The surface that the binder covered lay mostly along one helical stretch of the target, where leucines and an alanine formed a nonpolar stripe edged by glutamines and charged residues. At one end, a loop and part of another helix extended the site. The target was the nucleoid-associated protein DCG25_08880 from an Acidimicrobiaceae bacterium, and the binder was a 72-residue minibinder that laid two helices against it.

Target sequence: MGARRALIVFSRHSPVLWHQMKKLESESAAAMTEPLSSEQLLRQAQELQEQLSEQRKQISSTVVEGSAGGGVVRVGMRADGTVLKVHIDPDVVHISEIDMLEDLVAAAFRDALRRCGNAQAAAMTRVDAPSTTEREV

Starting binder sequence: SFEENLRAWEALKASYDGKLAELKKQLLEAFARNPGADPEENARKLAFFEQIAANIHKDLDEIKRMPYAVGQ

Computed backbone of the complex, before any changes:
Amino acid sequence: MGARRALIVFSRHSPVLWHQMKKLESESAAAMTEPLSSEQLLRQAQELQEQLSEQRKQISSTVVEGSAGGGVVRVGMRADGTVLKVHIDPDVVHISEIDMLEDLVAAAFRDALRRCGNAQAAAMTRVDAPSTTEREV
Amino acid sequence: SFEENLRAWEALKASYDGKLAELKKQLLEAFARNPGADPEENARKLAFFEQIAANIHKDLDEIKRMPYAVGQ
Repeated sequence: MGARRALIVFSRHSPVLWHQMKKLESESAAAMTEPLSSEQLLRQAQELQEQLSEQRKQISSTVVEGSAGGGVVRVGMRADGTVLKVHIDPDVVHISEIDMLEDLVAAAFRDALRRCGNAQAAAMTRVDAPSTTEREV
Repeated sequence: SFEENLRAWEALKASYDGKLAELKKQLLEAFARNPGADPEENARKLAFFEQIAANIHKDLDEIKRMPYAVGQ
């Protein structure tokens, strides 16, 4: 047994070396890609569910505004299609021009829906933020 | 645009389905590595995973059904 016992004894009497050895053991265990436990895998699945739930909520909470007539009609809408508000400038409300007002309201809604679609597309790609290679319309 | 929204949704779905499939595979492998574990506990864990997957699919469907430019 005449092996180098002095090194072993030194390690036992050195608290600093003991801590460094424990740290190295921990770092080695982390560097060796150990299989995840079932509990860790379920936690990862829960995190995945939470990530998507947050993304869906961000889409639903995004507000857009469509407009027409240079802003005389404005439509507030959430990106999920919920209508929040319609504003019509009172200065354009005339009984003799109601057909034009109807056209402006329809145009403002079409503009709002277009902006909803754009916000939805942007939100769906935000987690995997697209590279500059997908800059085409 | 319609095509951009559909492509974005399909990519989102594929990403989550791929991650779920990999997690399920690893979960079943974890059960196999410990065959002496309580099989009823493993069954409850698998059921919980399937509930998570169902909730993910429900949210993906809700995003797809939003009545905006595309009308999917």

All structures and binding effects described here were predicted by computation, and none was measured. Each design made one swap in the parent, meaning the best binder up to that point.

## Design 1: I63->A

The swap I63->A, in the binder's second helix, was predicted to impair binding. Isoleucine had nestled against target R56, I59 and M124, whereas alanine only grazed R56, Q120 and M124. Binder D59 also lost its salt bridge to target R56, and binder E62 stopped packing against that arginine. A methyl group was probably too small to fill the space where the two target helices met.

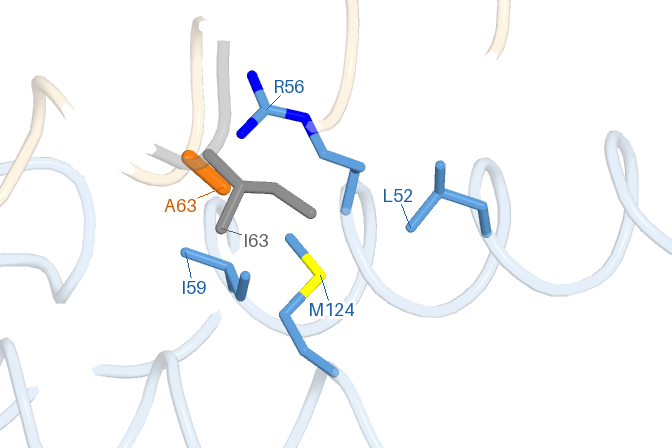
The I63->A swap, with the old side chain in gray, the new one in orange, and target L52, R56, I59 and M124 in blue. Throughout, dashed lines are the polar contacts of just the one model drawn; the text goes by what most predictions agree on, which may be fewer bonds.

## Design 2: A30->K

With A30->K in the first helix, predicted affinity stayed about level. Alanine had rested on target S38, and lysine instead formed a hydrogen bond to the backbone of target L36. Meanwhile, binder R33 lost its own bond to that backbone and its contact with target P35, and binder F31 left target S38. The gain and losses may have cancelled, and the parent stayed.

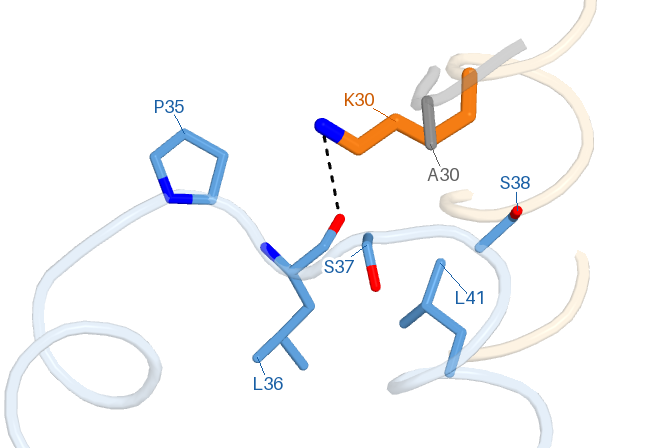
The A30->K swap beside target P35, L36, S37, S38 and L41.

## Design 3: I56->S

The second-helix swap I56->S made little difference to predicted binding. Isoleucine had lain across target L48, Q49 and L52, while the small, polar serine scarcely reached the latter two. Binder D59 gained a hydrogen bond to target Q49 and a contact with target S53, which may have offset the lost packing. Serine was not kept.

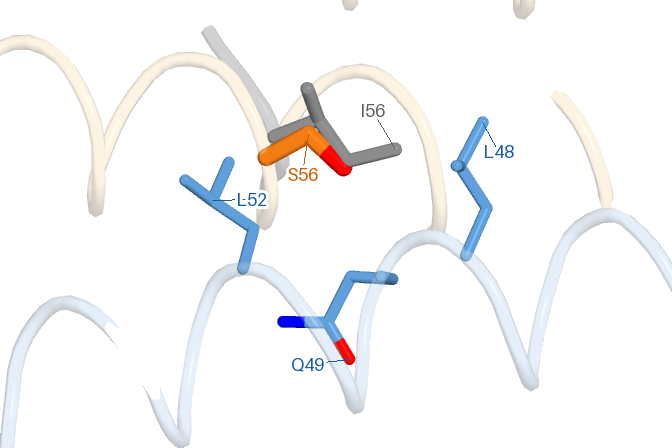
The I56->S swap with target L48, Q49 and L52.

## Design 4: L12->M

A design carrying L12->M in the first helix was predicted to bind about as tightly as the parent. Leucine and methionine both leaned on target M124. They are nonpolar and similar in size, so either apparently served, and leucine remained.

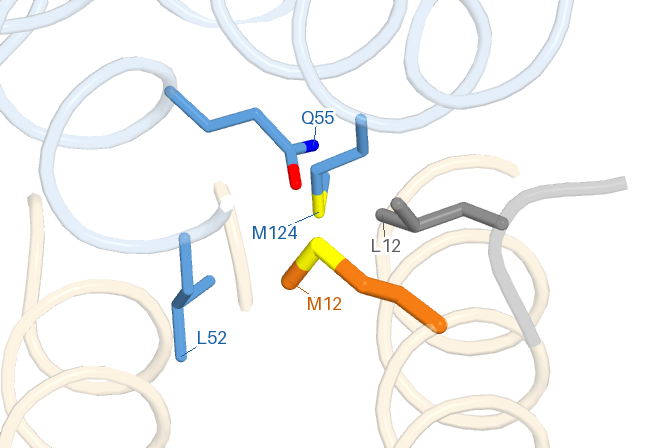
The L12->M swap near target L52, Q55 and M124.

## Design 5: I63->E

With I63->E in the second helix, predicted affinity fell. Glutamate formed a salt bridge with target R56, but gave up isoleucine's packing against target R56, I59 and M124. The binder also shifted on the target: its N5 lost a hydrogen bond to the backbone of target G117, and its A8 and W9 parted from target M124. Together with the alanine result, this suggested that position 63 needed nonpolar bulk, for which a complementary charge was no substitute. The starting binder was still the parent.

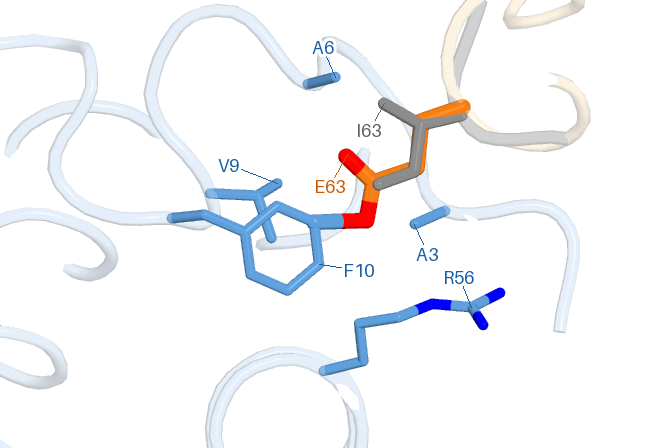
The I63->E swap, with the old binder laid onto the new pose and target A3, A6, V9, F10 and R56 drawn.

## Design 6: F31->L

The swap F31->L, in the first helix, was predicted to improve binding. Phenylalanine had pressed against target S38, which leucine only brushed. Elsewhere, binder M66 gained a contact with target Q120, and binder L27 lost its contact with target L41. A large aromatic ring may have been an awkward neighbor for a small polar serine, but the contacts did not clearly explain the gain. This design became the parent.

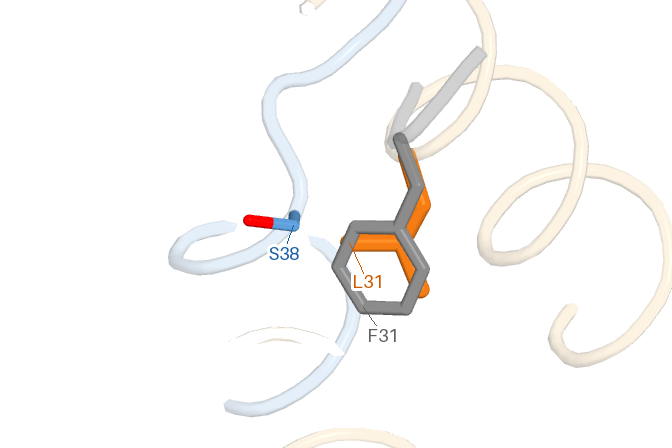
The F31->L swap next to target S38.

## Design 7: P67->I

With P67->I in the second helix, predicted affinity rose. Proline had sat against the target loop at D80 and G81, its backbone hydrogen-bonded to target Q120. Isoleucine settled on target M124 instead, and binder M66 exchanged its packing against target Q120 for a backbone hydrogen bond to it. Binder N5 also reached target M124 and binder V70 reached target C116, while binder Y68 left target G117 and Q120.

Isoleucine plausibly added to the nonpolar cluster around the target methionine. Proline also lacks the amide hydrogen used in helical hydrogen bonding, so removing it may have let this end of the binder sit better. The new parent carried both F31->L and P67->I.

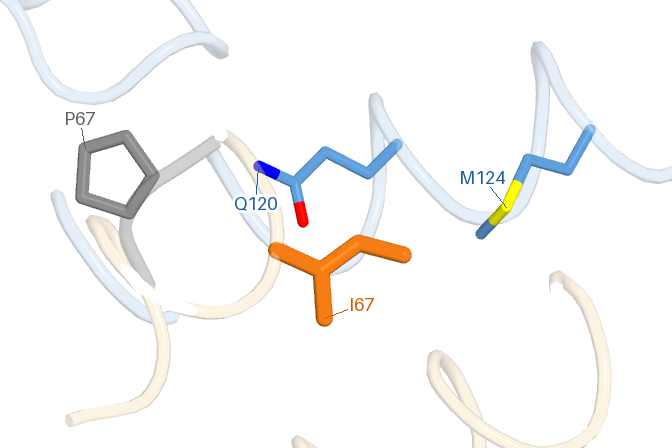
The P67->I swap, with the old binder laid onto the new pose and target Q120 and M124 drawn.

## Design 8: L27->V

The first-helix swap L27->V left predicted affinity essentially unchanged. Leucine had contacted target S38, and the shorter valine met target L41 instead. Trading one small patch of contact for another appeared to be an even exchange, and the swap was not carried forward.

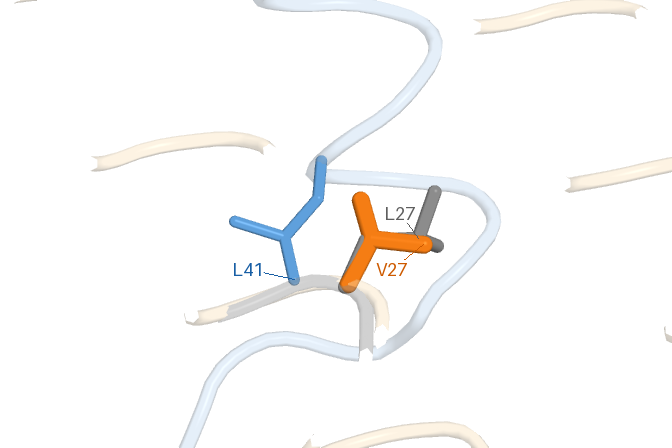
The L27->V swap, with the old binder laid onto the new pose and target L41 drawn.

## Design 9: D59->T

In the second helix, D59->T was predicted neither to improve nor to impair binding appreciably. Threonine kept aspartate's packing against target L52 and R56 but lost the salt bridge to R56, while binder M66 gained a contact with that arginine. Surface salt bridges often contribute little because water competes for both partners, which may have applied here. The parent kept its aspartate.

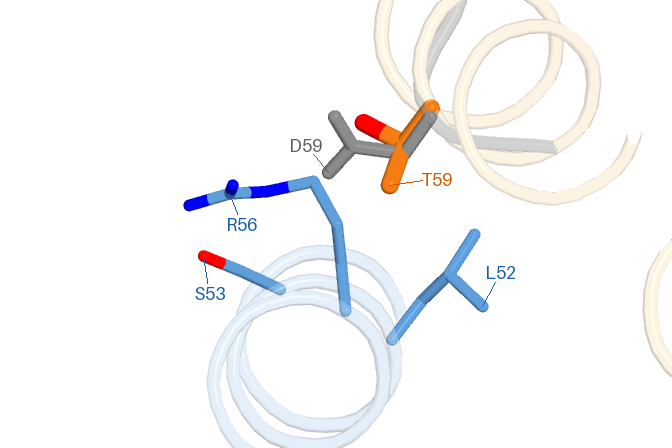
The D59->T swap with target L52, S53 and R56.

## Design 10: L20->K

After L20->K in the first helix, predicted binding was much as before. In the parent, leucine only skimmed target L48, and lysine did the same. Binder K45 gained packing against target S38, and binder F49 lost contact with target L42. Position 20 was probably peripheral enough to tolerate a charge, though the swap was not adopted.

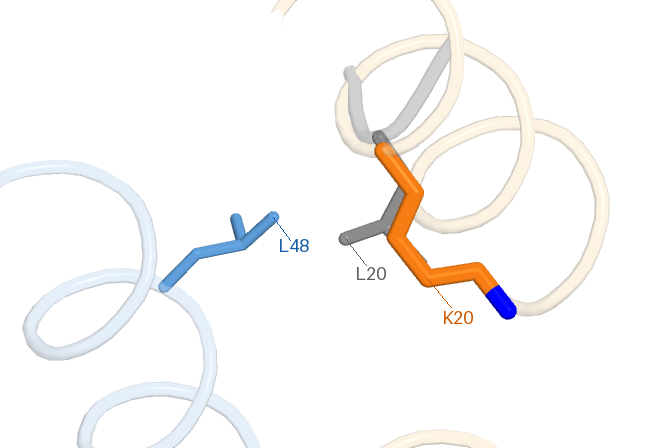
The L20->K swap near target L48.

## Design 11: K45->Q

The design with K45->Q in the second helix roughly matched the parent in predicted affinity. Glutamine preserved lysine's hydrogen bond to target S38 and its contact with target L42, but could not form the salt bridge with target E39. That charge pair therefore seemed to add little. The parent was unchanged.

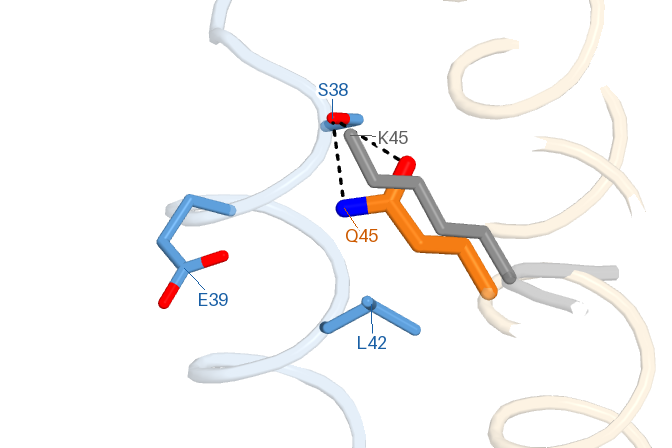
The K45->Q swap with target S38, E39 and L42.

## Design 12: R33->E

Reversing a first-helix charge with R33->E had no clear effect on predicted binding. Arginine had lain against target P35 and hydrogen-bonded to the backbone of target L36, whereas glutamate found no lasting partner on the target. The hold on this loop at the edge of the site thus appeared dispensable, although arginine stayed in the parent.

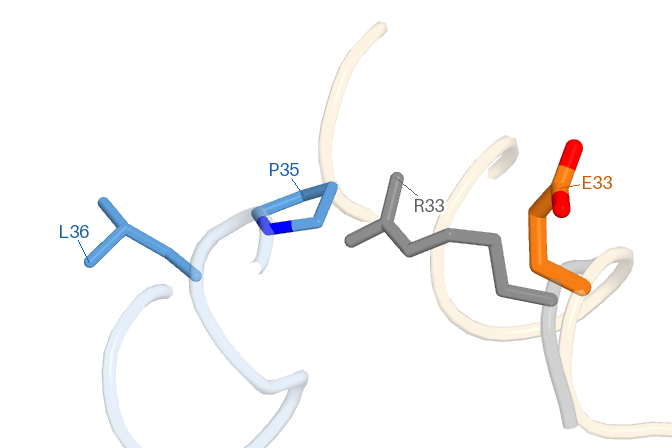
The R33->E swap beside target P35 and L36.

## Design 13: L27->H

With L27->H in the first helix, predicted affinity held steady. Leucine had touched only target S38, while histidine hydrogen-bonded to it and fitted against target S38, L41 and L42. However, binder K45 lost its hydrogen bond to the same serine, so the new bond may simply have replaced an old one. The broader contact brought no evident benefit, and the swap was set aside.

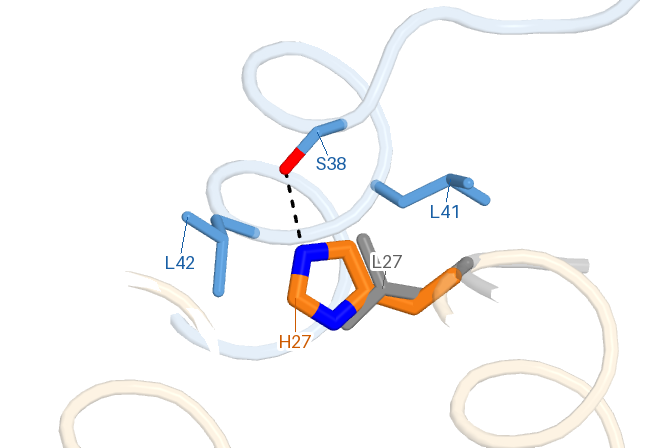
The L27->H swap with target S38, L41 and L42.

## Design 14: L60->F

The second-helix swap L60->F was predicted to be about neutral for binding. Phenylalanine met target L52 just as leucine had, so the larger ring found no new partner. Binder Y16 lost its hydrogen bond to target Q51, and binder I63 lost contact with target M124. The interface seemed to absorb the extra bulk without profiting from it, and leucine was retained.

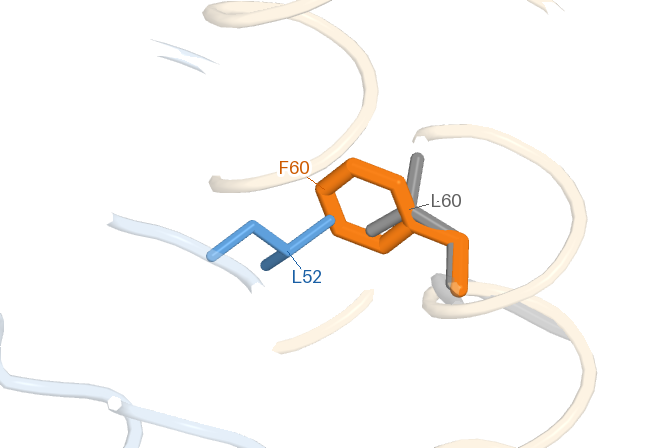
The L60->F swap next to target L52.

## Design 15: Q26->M

Introducing Q26->M in the first helix hardly moved predicted affinity. Glutamine and methionine each rested against target L41. Methionine might seem the better partner for a leucine, but glutamine's methylene groups may already have supplied the useful contact. The parent stayed as it was.

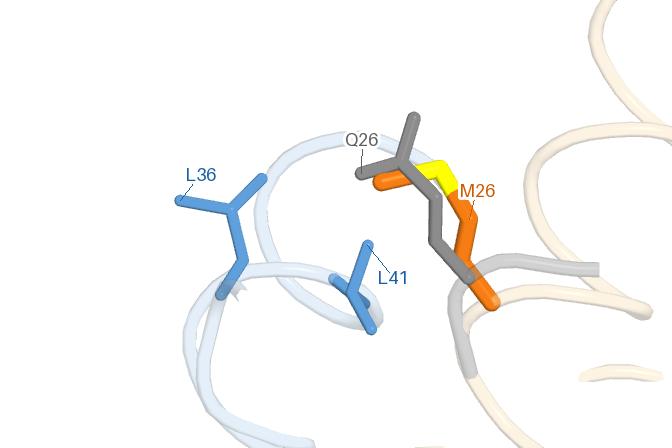
The Q26->M swap near target L36 and L41.

## Design 16: I67->V

With I67->V in the second helix, the design was predicted to bind about as well as the parent. Valine, one carbon smaller than isoleucine, still reached target M124. Either branched nonpolar side chain apparently sufficed, and isoleucine was kept.

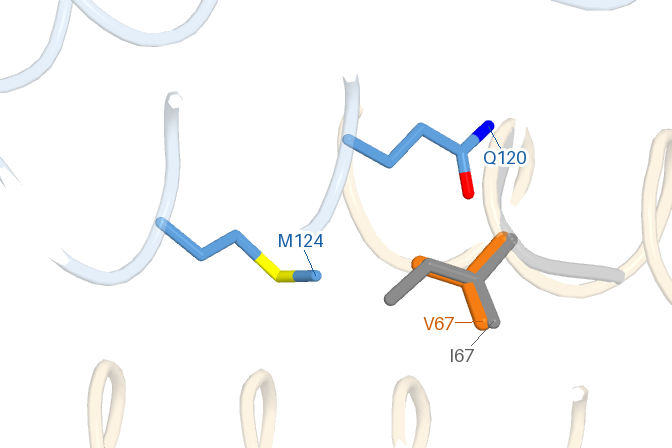
The I67->V swap with target Q120 and M124.

## What the target favored

The best design overall was design 7, which combined F31->L with P67->I. It was predicted to bind far more tightly than the starting binder, and its interface was modelled with confidence.

Final binder sequence: SFEENLRAWEALKASYDGKLAELKKQLLEALARNPGADPEENARKLAFFEQIAANIHKDLDEIKRMIYAVGQ

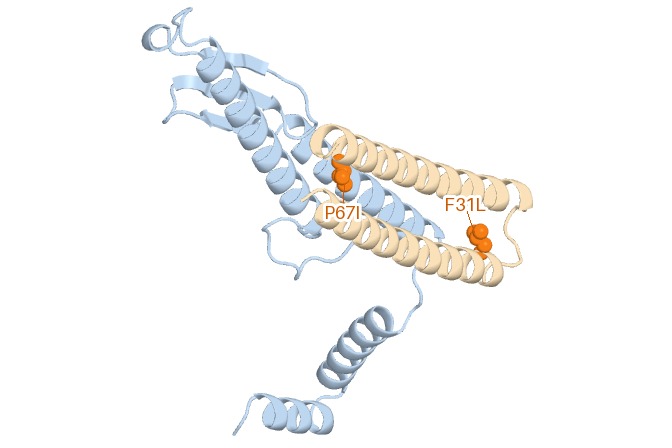
The whole final complex, with the target in pale blue, the binder in pale orange, and the side chains that differ from the start as orange spheres.

The predictions favored nonpolar bulk around target I59 and M124. Binder position 63 did best with isoleucine, position 67 did better with isoleucine than proline and accepted valine, and position 12 took leucine or methionine. At the other end of the site, near target S38, leucine was preferred to phenylalanine at binder position 31.

Between those ends, binder Y16, L23, F48, F49, I52, I56 and L60 covered the target's stripe of L42, A45, L48 and L52, with binder Y16 also hydrogen-bonding to target Q51 and Q55. Most of these positions were never varied, so the case for large nonpolar side chains there rested on the modelled structure, and position 56 even tolerated serine.

Binder positions 20, 26, 27, 30 and 33 accepted the alternatives tried, and the salt bridges from positions 45 and 59 could each be removed at little predicted cost. What the predictions argued against was a very small or acidic side chain at binder position 63, proline at 67 and phenylalanine at 31.